Edits to a minibinder against a viral peptidase C39 domain-containing protein

The target is a viral peptidase C39 domain-containing protein.

Target sequence: MKPIRHIQQWDQRSCVAACLLMMTDLEVVQELKEGIDGLYKRSGNIHACCSLMSIPARTVNWPAGQWIAEGGIYLVYAVKETEFHALIVDCRGNEPVVYDPARGWGDGEFVWGDPEPGTGQRSLRGSMYLPAIRFTDKNWYTH

Starting binder: MKNKEEYKKMSKKEGVKALEEALEEQDDDSVIAIKSAHKDFKNPKVKAKFVTELLKKADEDPKDEDLLDLLIDYLAQ

Predicted starting complex, target first:
Amino acid sequence: MKPIRHIQQWDQRSCVAACLLMMTDLEVVQELKEGIDGLYKRSGNIHACCSLMSIPARTVNWPAGQWIAEGGIYLVYAVKETEFHALIVDCRGNEPVVYDPARGWGDGEFVWGDPEPGTGQRSLRGSMYLPAIRFTDKNWYTH
Amino acid sequence: MKNKEEYKKMSKKEGVKALEEALEEQDDDSVIAIKSAHKDFKNPKVKAKFVTELLKKADEDPKDEDLLDLLIDYLAQ
Repeated sequence: MKPIRHIQQWDQRSCVAACLLMMTDLEVVQELKEGIDGLYKRSGNIHACCSLMSIPARTVNWPAGQWIAEGGIYLVYAVKETEFHALIVDCRGNEPVVYDPARGWGDGEFVWGDPEPGTGQRSLRGSMYLPAIRFTDKNWYTH
Repeated sequence: MKNKEEYKKMSKKEGVKALEEALEEQDDDSVIAIKSAHKDFKNPKVKAKFVTELLKKADEDPKDEDLLDLLIDYLAQ
């Protein structure tokens, strides 16, 4: 399976753009960062951003149990204190793996399982909402 | 409107001009054809640079704001 590279967001509001960059092999240059992030902030339209980046994706109204059964890579939104935060959940393997673009900002990170005491971790399943975005490029699913 | 093979052969500068003209005229068929056929507009870096330049200009010129809004509608299809 093709590995997902973690991309750390570069400011408080670039989580969506960072998530979408994780879904590409492109060199992360300023023009990409500005174009994706600016388009999302101007439009609020994740599918326009996916189209901009040539990232095949679709909205799914599936519960998280179906993500695990179907396998796949998902962009999800979660409530982080008073704001919505975007992150990637990889369900292609035996256990979901969370790629949180805020990792490295000093905040506690979202995890799929139970948060470990004393770490500041947050429960993703307790904070996320539907619908999610499922990435559909066949190259993610080939061996 | 040009056909897909004509768009494929355009230079980068010609393709940007063709896209700007199609957006200004609200010619959805030409916008779709340019995006799908023009070699440079298949490249996300080229598209992102074009969007970035429109974002910078949109606050200063209502025509550029209209172009950006049309591009967003097109991309959201």

All structures and effects on binding described here are computed, not measured.

The first variant makes Leu68Ile and Ala76Tyr in the starting binder, the initial baseline. Leu68 rests against target Arg42, while Ala76 grazes target Asn45 and Ala48. Affinity is expected to stay about the same, so neither edit is kept. Ile68 preserves the packing, and Tyr76 hydrogen-bonds to target Asn45 and the Ala48 backbone and lies against His47. Losses elsewhere, including the salt bridge from binder Asp69 to target Arg42, may offset these additions.

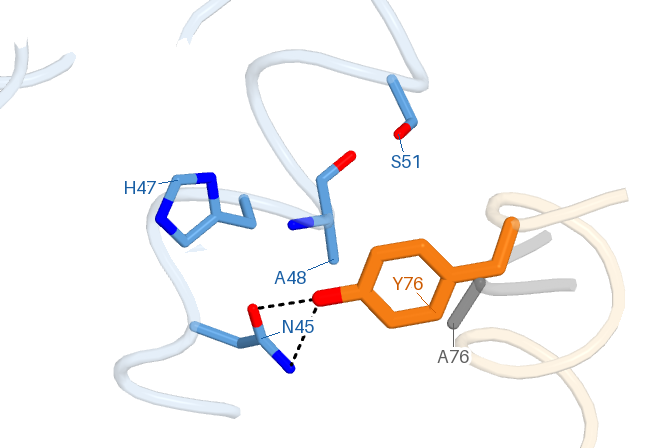
Ala76Tyr near target Asn45, His47, Ala48 and Ser51, with the old side chain overlaid in gray, the new one in orange and target residues in blue. Here and below, any dashes link polar atoms that lie close in one sampled model; the text counts only contacts that most of the models share.

Val51Leu and Thr52Ser alter neighbors on binder helix 4. Val51 lightly contacts target Gly35, Leu39 and Leu52, and Thr52 hydrogen-bonds to the target backbone at Glu31 and Gly35 while touching Glu34. The pair is expected to reduce affinity and is dropped. No reliable binding arrangement emerges, though the longer leucine may be hard to accommodate.

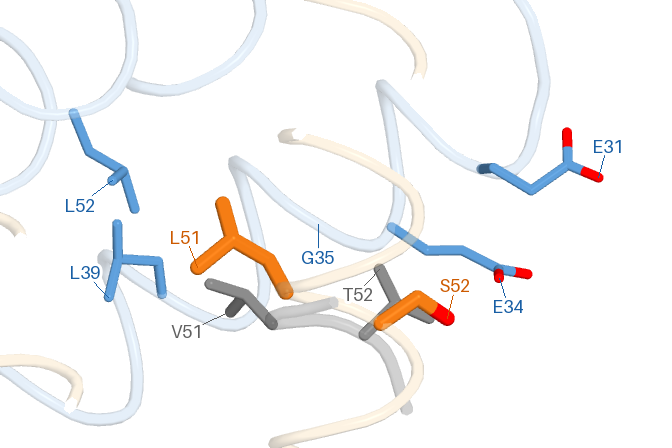
Val51Leu and Thr52Ser beside target Glu31, Glu34, Gly35, Leu39 and Leu52.

The next variant combines Lys47Gln with Leu68Gly. Binder Lys47 hydrogen-bonds to target Ser54 and the backbone of Ser51 and Leu52, and Leu68 contacts target Arg42. A large reduction in affinity is expected, and the baseline stands. The complex is uncertain, but glutamine lacks lysine's reach and charge, and glycine both removes a packing side chain and tends to weaken helices.

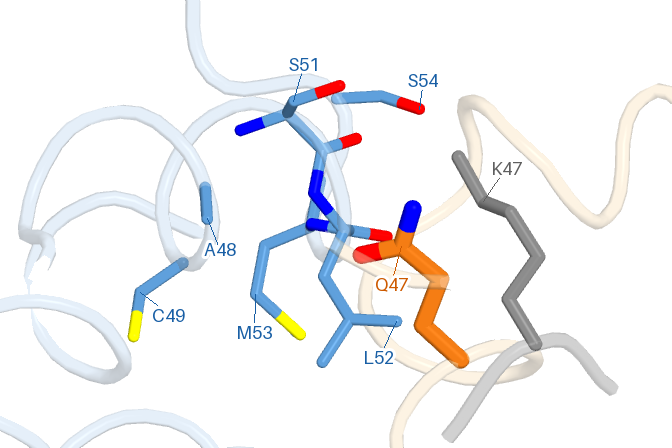
Lys47Gln, overlaid on the baseline complex, near target Ser51, Leu52 and Ser54.

Ala48Val and Ile72Leu change binder residues that touch, respectively, target Leu32 and target Leu39 and Ser43. These edits are expected to reduce affinity and are set aside. The model cannot place this binder with confidence. Both positions remain hydrophobic, which suggests that size or shape matters at one or both.

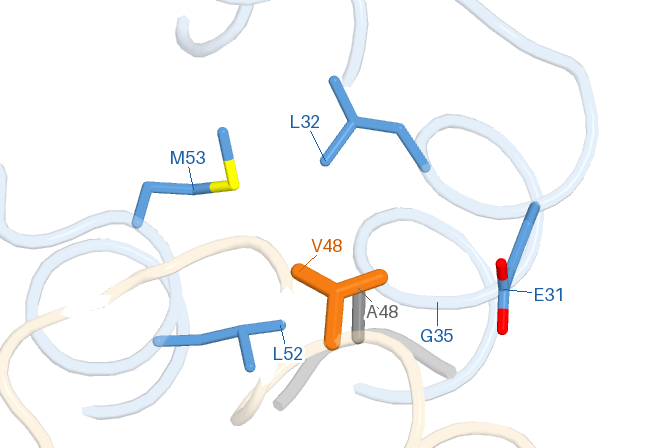
Ala48Val among target Glu31, Leu32, Gly35 and Leu52.

Lys56Arg is paired with Leu75Tyr. Binder Lys56 only brushes target Glu34, whereas Leu75 sits against target Ala48, Ser51 and Leu52, with a backbone hydrogen bond to Ser51. Lower affinity is expected, so the baseline is retained. With no dependable structure, crowding by the tyrosine ring is only a plausible explanation.

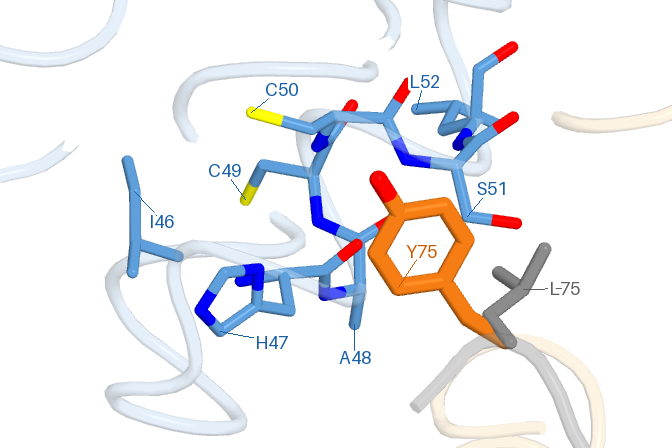
Leu75Tyr, overlaid on the baseline complex, near target Ala48, Ser51 and Leu52.

Pro44Leu and Ala48Pro come next. Binder Pro44 lies against target Leu26 and Met53, and binder Ala48 against target Leu32. The variant is expected to reduce affinity sharply and is discarded. Its docking is unresolved. Proline suits the start of a helix, but at position 48 it would remove a backbone hydrogen bond and could distort helix 4.

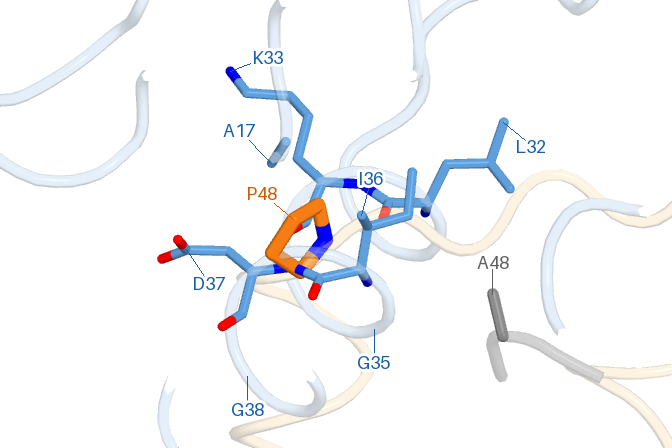
Ala48Pro, overlaid on the baseline complex, near target Leu32 and Gly35.

Leu55Asn and Leu75Thr replace two binder leucines, the first covering target Gly38 and Arg42, the second target Ala48, Ser51 and Leu52. Affinity is expected to fall steeply, and neither edit is adopted. No trustworthy complex is obtained. The smaller, polar side chains probably bury less hydrophobic surface.

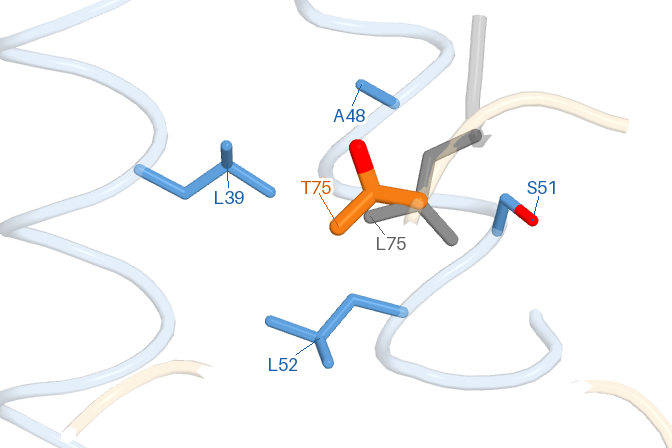
Leu75Thr beside target Leu39, Ala48, Ser51 and Leu52.

Another variant carries Lys35Ser, Ala48Asn and Lys56Tyr. In the binder, Lys35 has no stable target contact, Ala48 meets target Leu32, and Lys56 skims target Glu34. Together the edits are expected to reduce affinity greatly, leaving the baseline in place. The binding mode is unclear, although a larger, polar asparagine seems a poor partner for target Leu32.

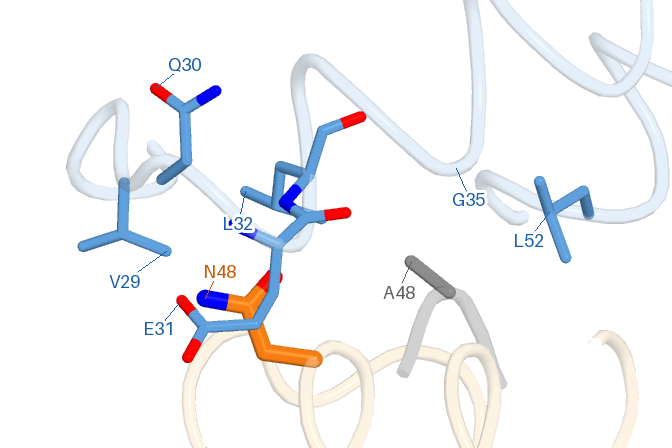
Ala48Asn, overlaid on the baseline complex, near target Glu31, Leu32 and Gly35.

Thr52Ser is now joined by Leu68Lys. Binder Thr52 bonds to the target backbone at Glu31 and Gly35, and Leu68 leans on target Arg42. Much lower affinity is expected, and the pair is rejected. The model settles on no clear arrangement, but lysine would bring a positive charge close to the arginine and might be repelled.

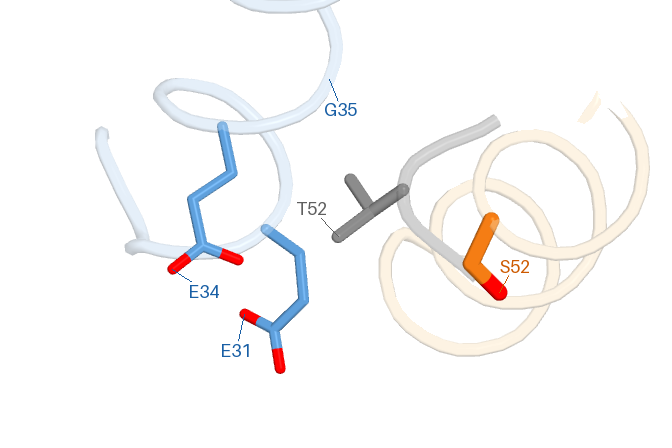
Thr52Ser, overlaid on the baseline complex, beside target Glu31, Glu34 and Gly35.

Val51Leu is tested with Leu68Glu. Binder Val51 sits at the edge of contact with target Gly35, Leu39 and Leu52, and Leu68 adjoins target Arg42. This combination is expected to reduce affinity and is not kept. Its structure is again uncertain. Glutamate could in principle pair with the arginine, but any benefit may be outweighed by lost hydrophobic packing or by crowding at position 51.

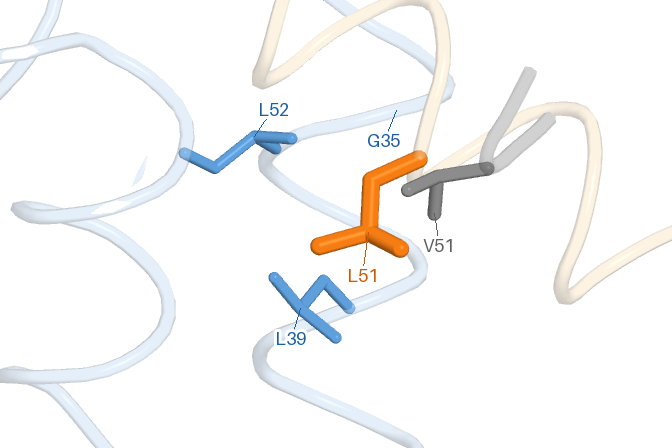
Val51Leu, overlaid on the baseline complex, near target Gly35, Leu39 and Leu52.

Asn3Thr and Thr52Ile change a binder loop residue with no lasting target contact and the threonine that bonds to the backbone of target Glu31 and Gly35. The variant is expected to enhance affinity and becomes the baseline. Ile52 gives up the hydrogen bonds and packs against target Glu31, Glu34 and Gly35, while binder Val51 now rests on target Leu39. Nonpolar coverage of the helix surface exposed at the glycine may help, though Thr3, still out of contact, could also contribute.

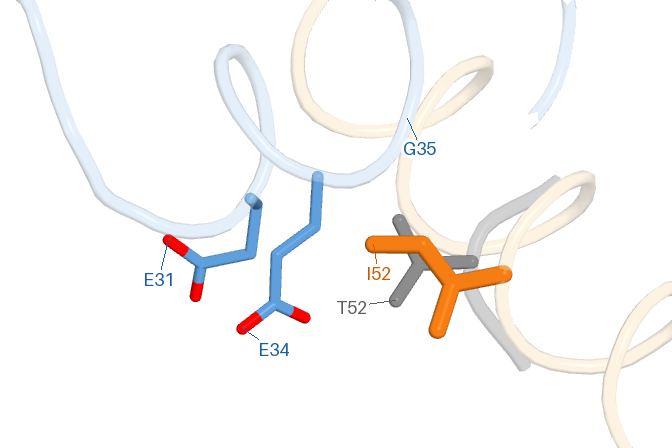
Thr52Ile against target Glu31, Glu34 and Gly35.

Asp28Lys and Glu65Ala remove two binder acids. Asp28 makes no steady target contact, and Glu65 forms a salt bridge with target Arg42. Enhanced affinity is expected, and both edits are carried forward. Ala65 hardly reaches the arginine and Lys28 gains no contact, but binder Lys49 forms a salt bridge with target Glu31 and binder Ile72 meets target Asn45. The Glu65 bridge appears dispensable, perhaps because binder Asp69 also pairs with that arginine.

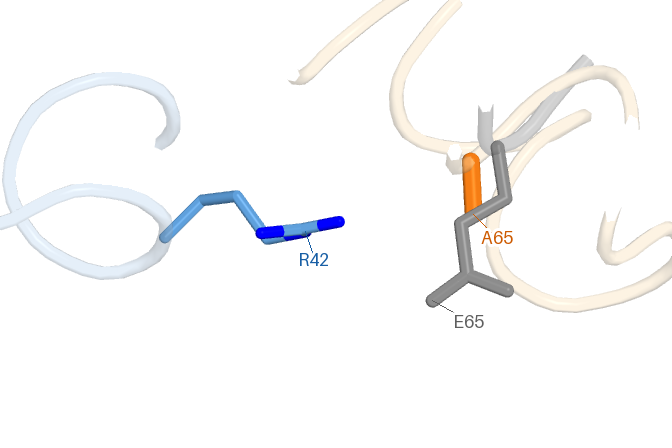
Glu65Ala near target Arg42.

Lys45Tyr and Ala76Leu enlarge binder residues touching target Val29 and target Ala48, respectively. They are expected to reduce affinity, so the baseline holds. Tyr45 spreads over target Leu26, Val29 and Leu32 and hydrogen-bonds to the Glu27 backbone, and Leu76 reaches target His47 and Ala48. Binder Lys49 loses target Glu31, and binder Lys35 loses a hydrogen bond to target Ser51, but other contacts form, and the balance does not clearly explain the result.

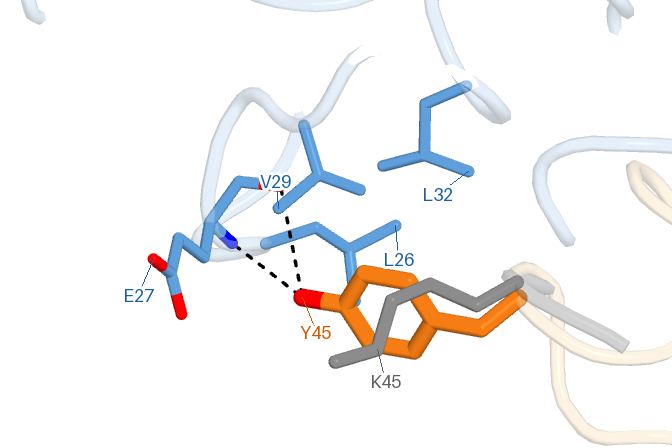
Lys45Tyr among target Leu26, Glu27, Val29 and Leu32.

Thr3Asn restores the original loop residue, which is out of contact, while Ile52Ser replaces the binder side chain covering target Glu31, Glu34 and Gly35. Little change in affinity is expected, and the baseline is kept. Ser52 touches only target Glu34, and the salt bridge from binder Lys49 to target Glu31 disappears. Isoleucine therefore seems inessential in this background, and serine alone may not account for the earlier predicted losses.

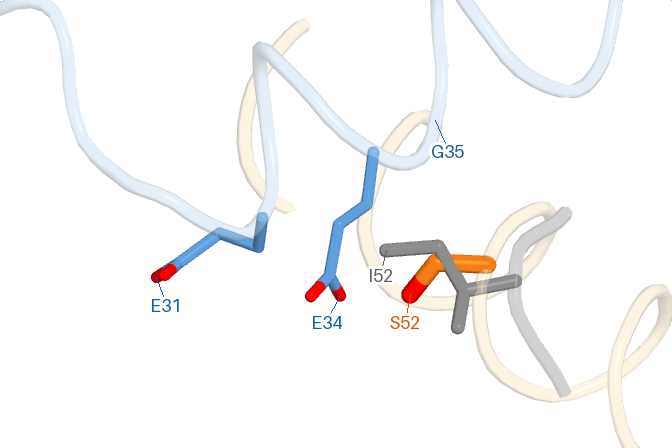
Ile52Ser beside target Glu31, Glu34 and Gly35.

Lys45Leu is combined with Leu67Ala. Binder Lys45 touches target Val29, and Leu67 has no consistent target partner. The edits are expected to enhance affinity and enter the baseline. Leu45 packs against target Leu32, while Ala67 stays out of contact. The leucine pairing may compensate for lost contacts, including the binder Lys49 salt bridge, yet tyrosine also reached target Leu32 in a variant that fared worse, so the cause remains open.

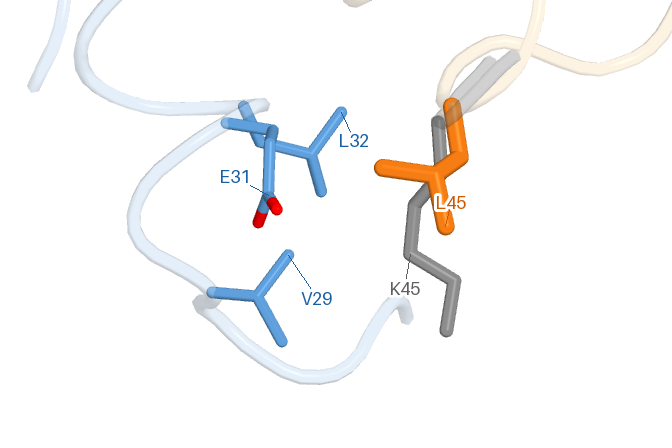
Lys45Leu near target Val29, Glu31 and Leu32.

Met1Pro and Glu53Asp alter the binder's first residue and a helix 4 position, neither in regular contact with the target. Affinity is expected to be essentially unchanged, and the edits are left out. The replacements also make no stable contacts, consistent with both positions lying outside the interface.

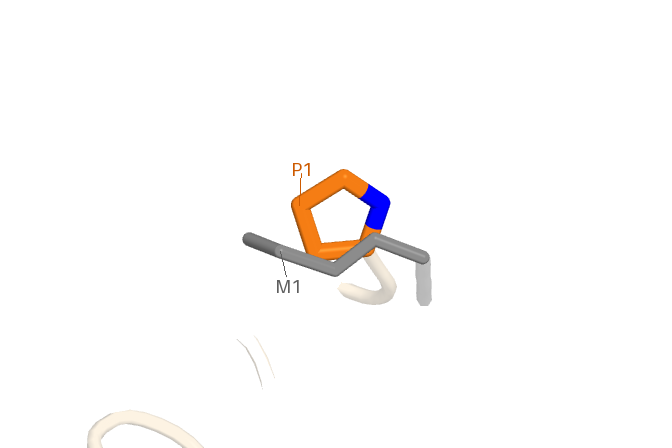
Met1Pro, with no target residue close enough to be shown.

Ala48Ile, Leu68Lys and Leu75Ile change binder residues resting, in turn, on target Leu32, on Arg42, and on Ala48 and Ser51. A severe reduction in affinity is expected, and all three are dropped. Ile48 meets target Glu31, Gly35 and Leu52 instead of Leu32, while Lys68 and Ile75 have no steady target contact. Binder Lys47 also loses its bond to target Ser54. Bulk at position 48 may shift the binder, and the other edits give up established packing.

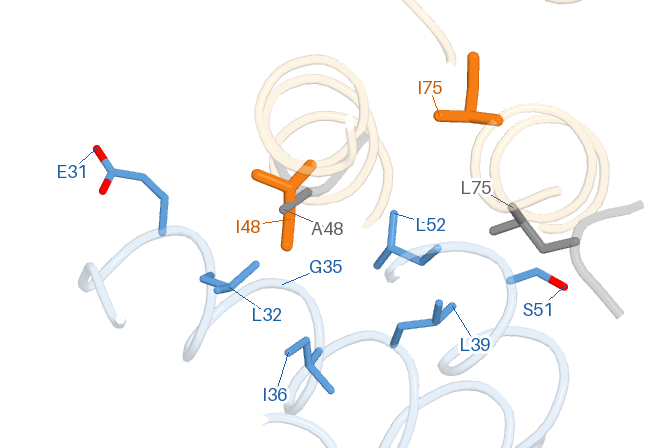
Ala48Ile and Leu75Ile near target Glu31, Leu32, Gly35, Ser51 and Leu52.

Lys8Arg, Val16Ile and Lys35Met fall in binder helices 1, 2 and 3. Of the old residues, only Lys35 approaches the target, grazing Ser51. This variant is expected to enhance affinity substantially and becomes the baseline. None of the new side chains holds a target contact, so the interface does not explain the gain. Better packing or stability within the binder is one possibility.

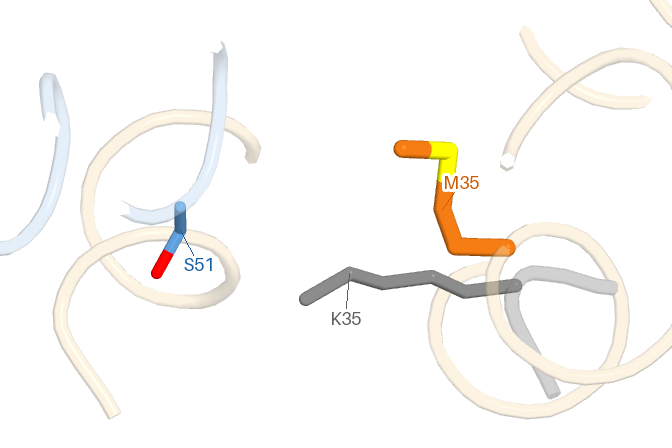
Lys35Met near target Ser51.

Lys47Tyr and Ala65Trp introduce aromatic rings. Binder Lys47 hydrogen-bonds to target Ser54 and the backbone of Ser51 and Leu52, and Ala65 makes only glancing contact with target Arg42. Affinity is expected to drop markedly, and the baseline is retained. Tyr47 still packs against target Leu52 but makes none of those bonds, Trp65 scarcely engages the arginine, and binder Leu45 loses target Leu32. Removal of the lysine's hydrogen bonds is a likely contributor, as it may have been with glutamine.

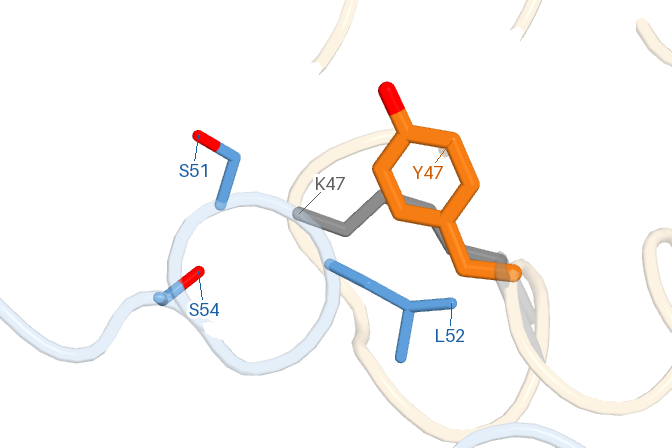
Lys47Tyr beside target Ser51, Leu52 and Ser54.

The best design overall carries Asn3Thr, Lys8Arg, Val16Ile, Asp28Lys, Lys35Met, Lys45Leu, Thr52Ile, Glu65Ala and Leu67Ala. Its interface is modelled with confidence, and its affinity is expected to be far higher than that of the starting binder.

Final binder: MKTKEEYRKMSKKEGIKALEEALEEQDKDSVIAIMSAHKDFKNPLVKAKFVIELLKKADEDPKDADALDLLIDYLAQ

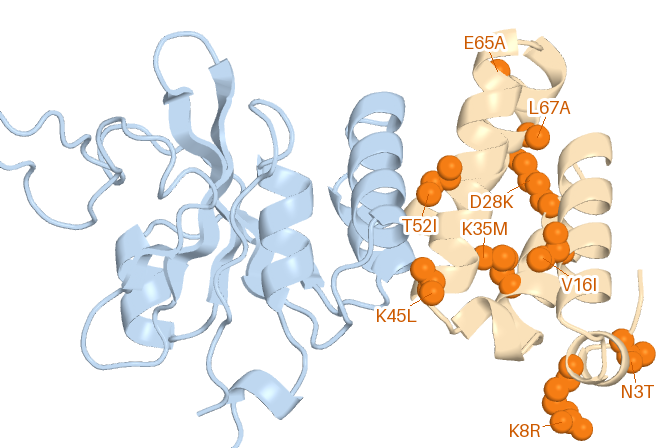
The final complex, with the target in pale blue, the binder in pale orange and side chains that differ from the start as orange spheres.

The predictions favor a largely hydrophobic face on binder helices 4 and 5, supported by a few polar contacts. On helix 4, Pro44 meets target Leu26 and Met53, Leu45 and a small Ala48 meet target Leu32, Val51 meets target Leu39, and Leu55 covers target Gly38 and Arg42. Binder Lys47 supplies a long, charged hydrogen-bond donor for target Ser51, Leu52 and Ser54. Binder Lys49 and Ile52 lie against target Glu31, although position 52 can also accept serine.

On helix 5, the favored arrangement surrounds target Arg42 with an aliphatic residue at binder position 68 and an acid at 69, with no acid needed at 65. Binder Ile72 covers target Leu39 and Ser43, and Leu75 fits against target Ala48 and Ser51.

Because the edits came in combinations, individual assignments are tentative. The predictions consistently disfavor variants that replace binder Lys47, Ala48 or Leu75, enlarge Val51, or put glycine or a charge at position 68. They give no reliable reward for extra contacts from bulky side chains, and they favor preserving this face while exploring changes elsewhere in the binder.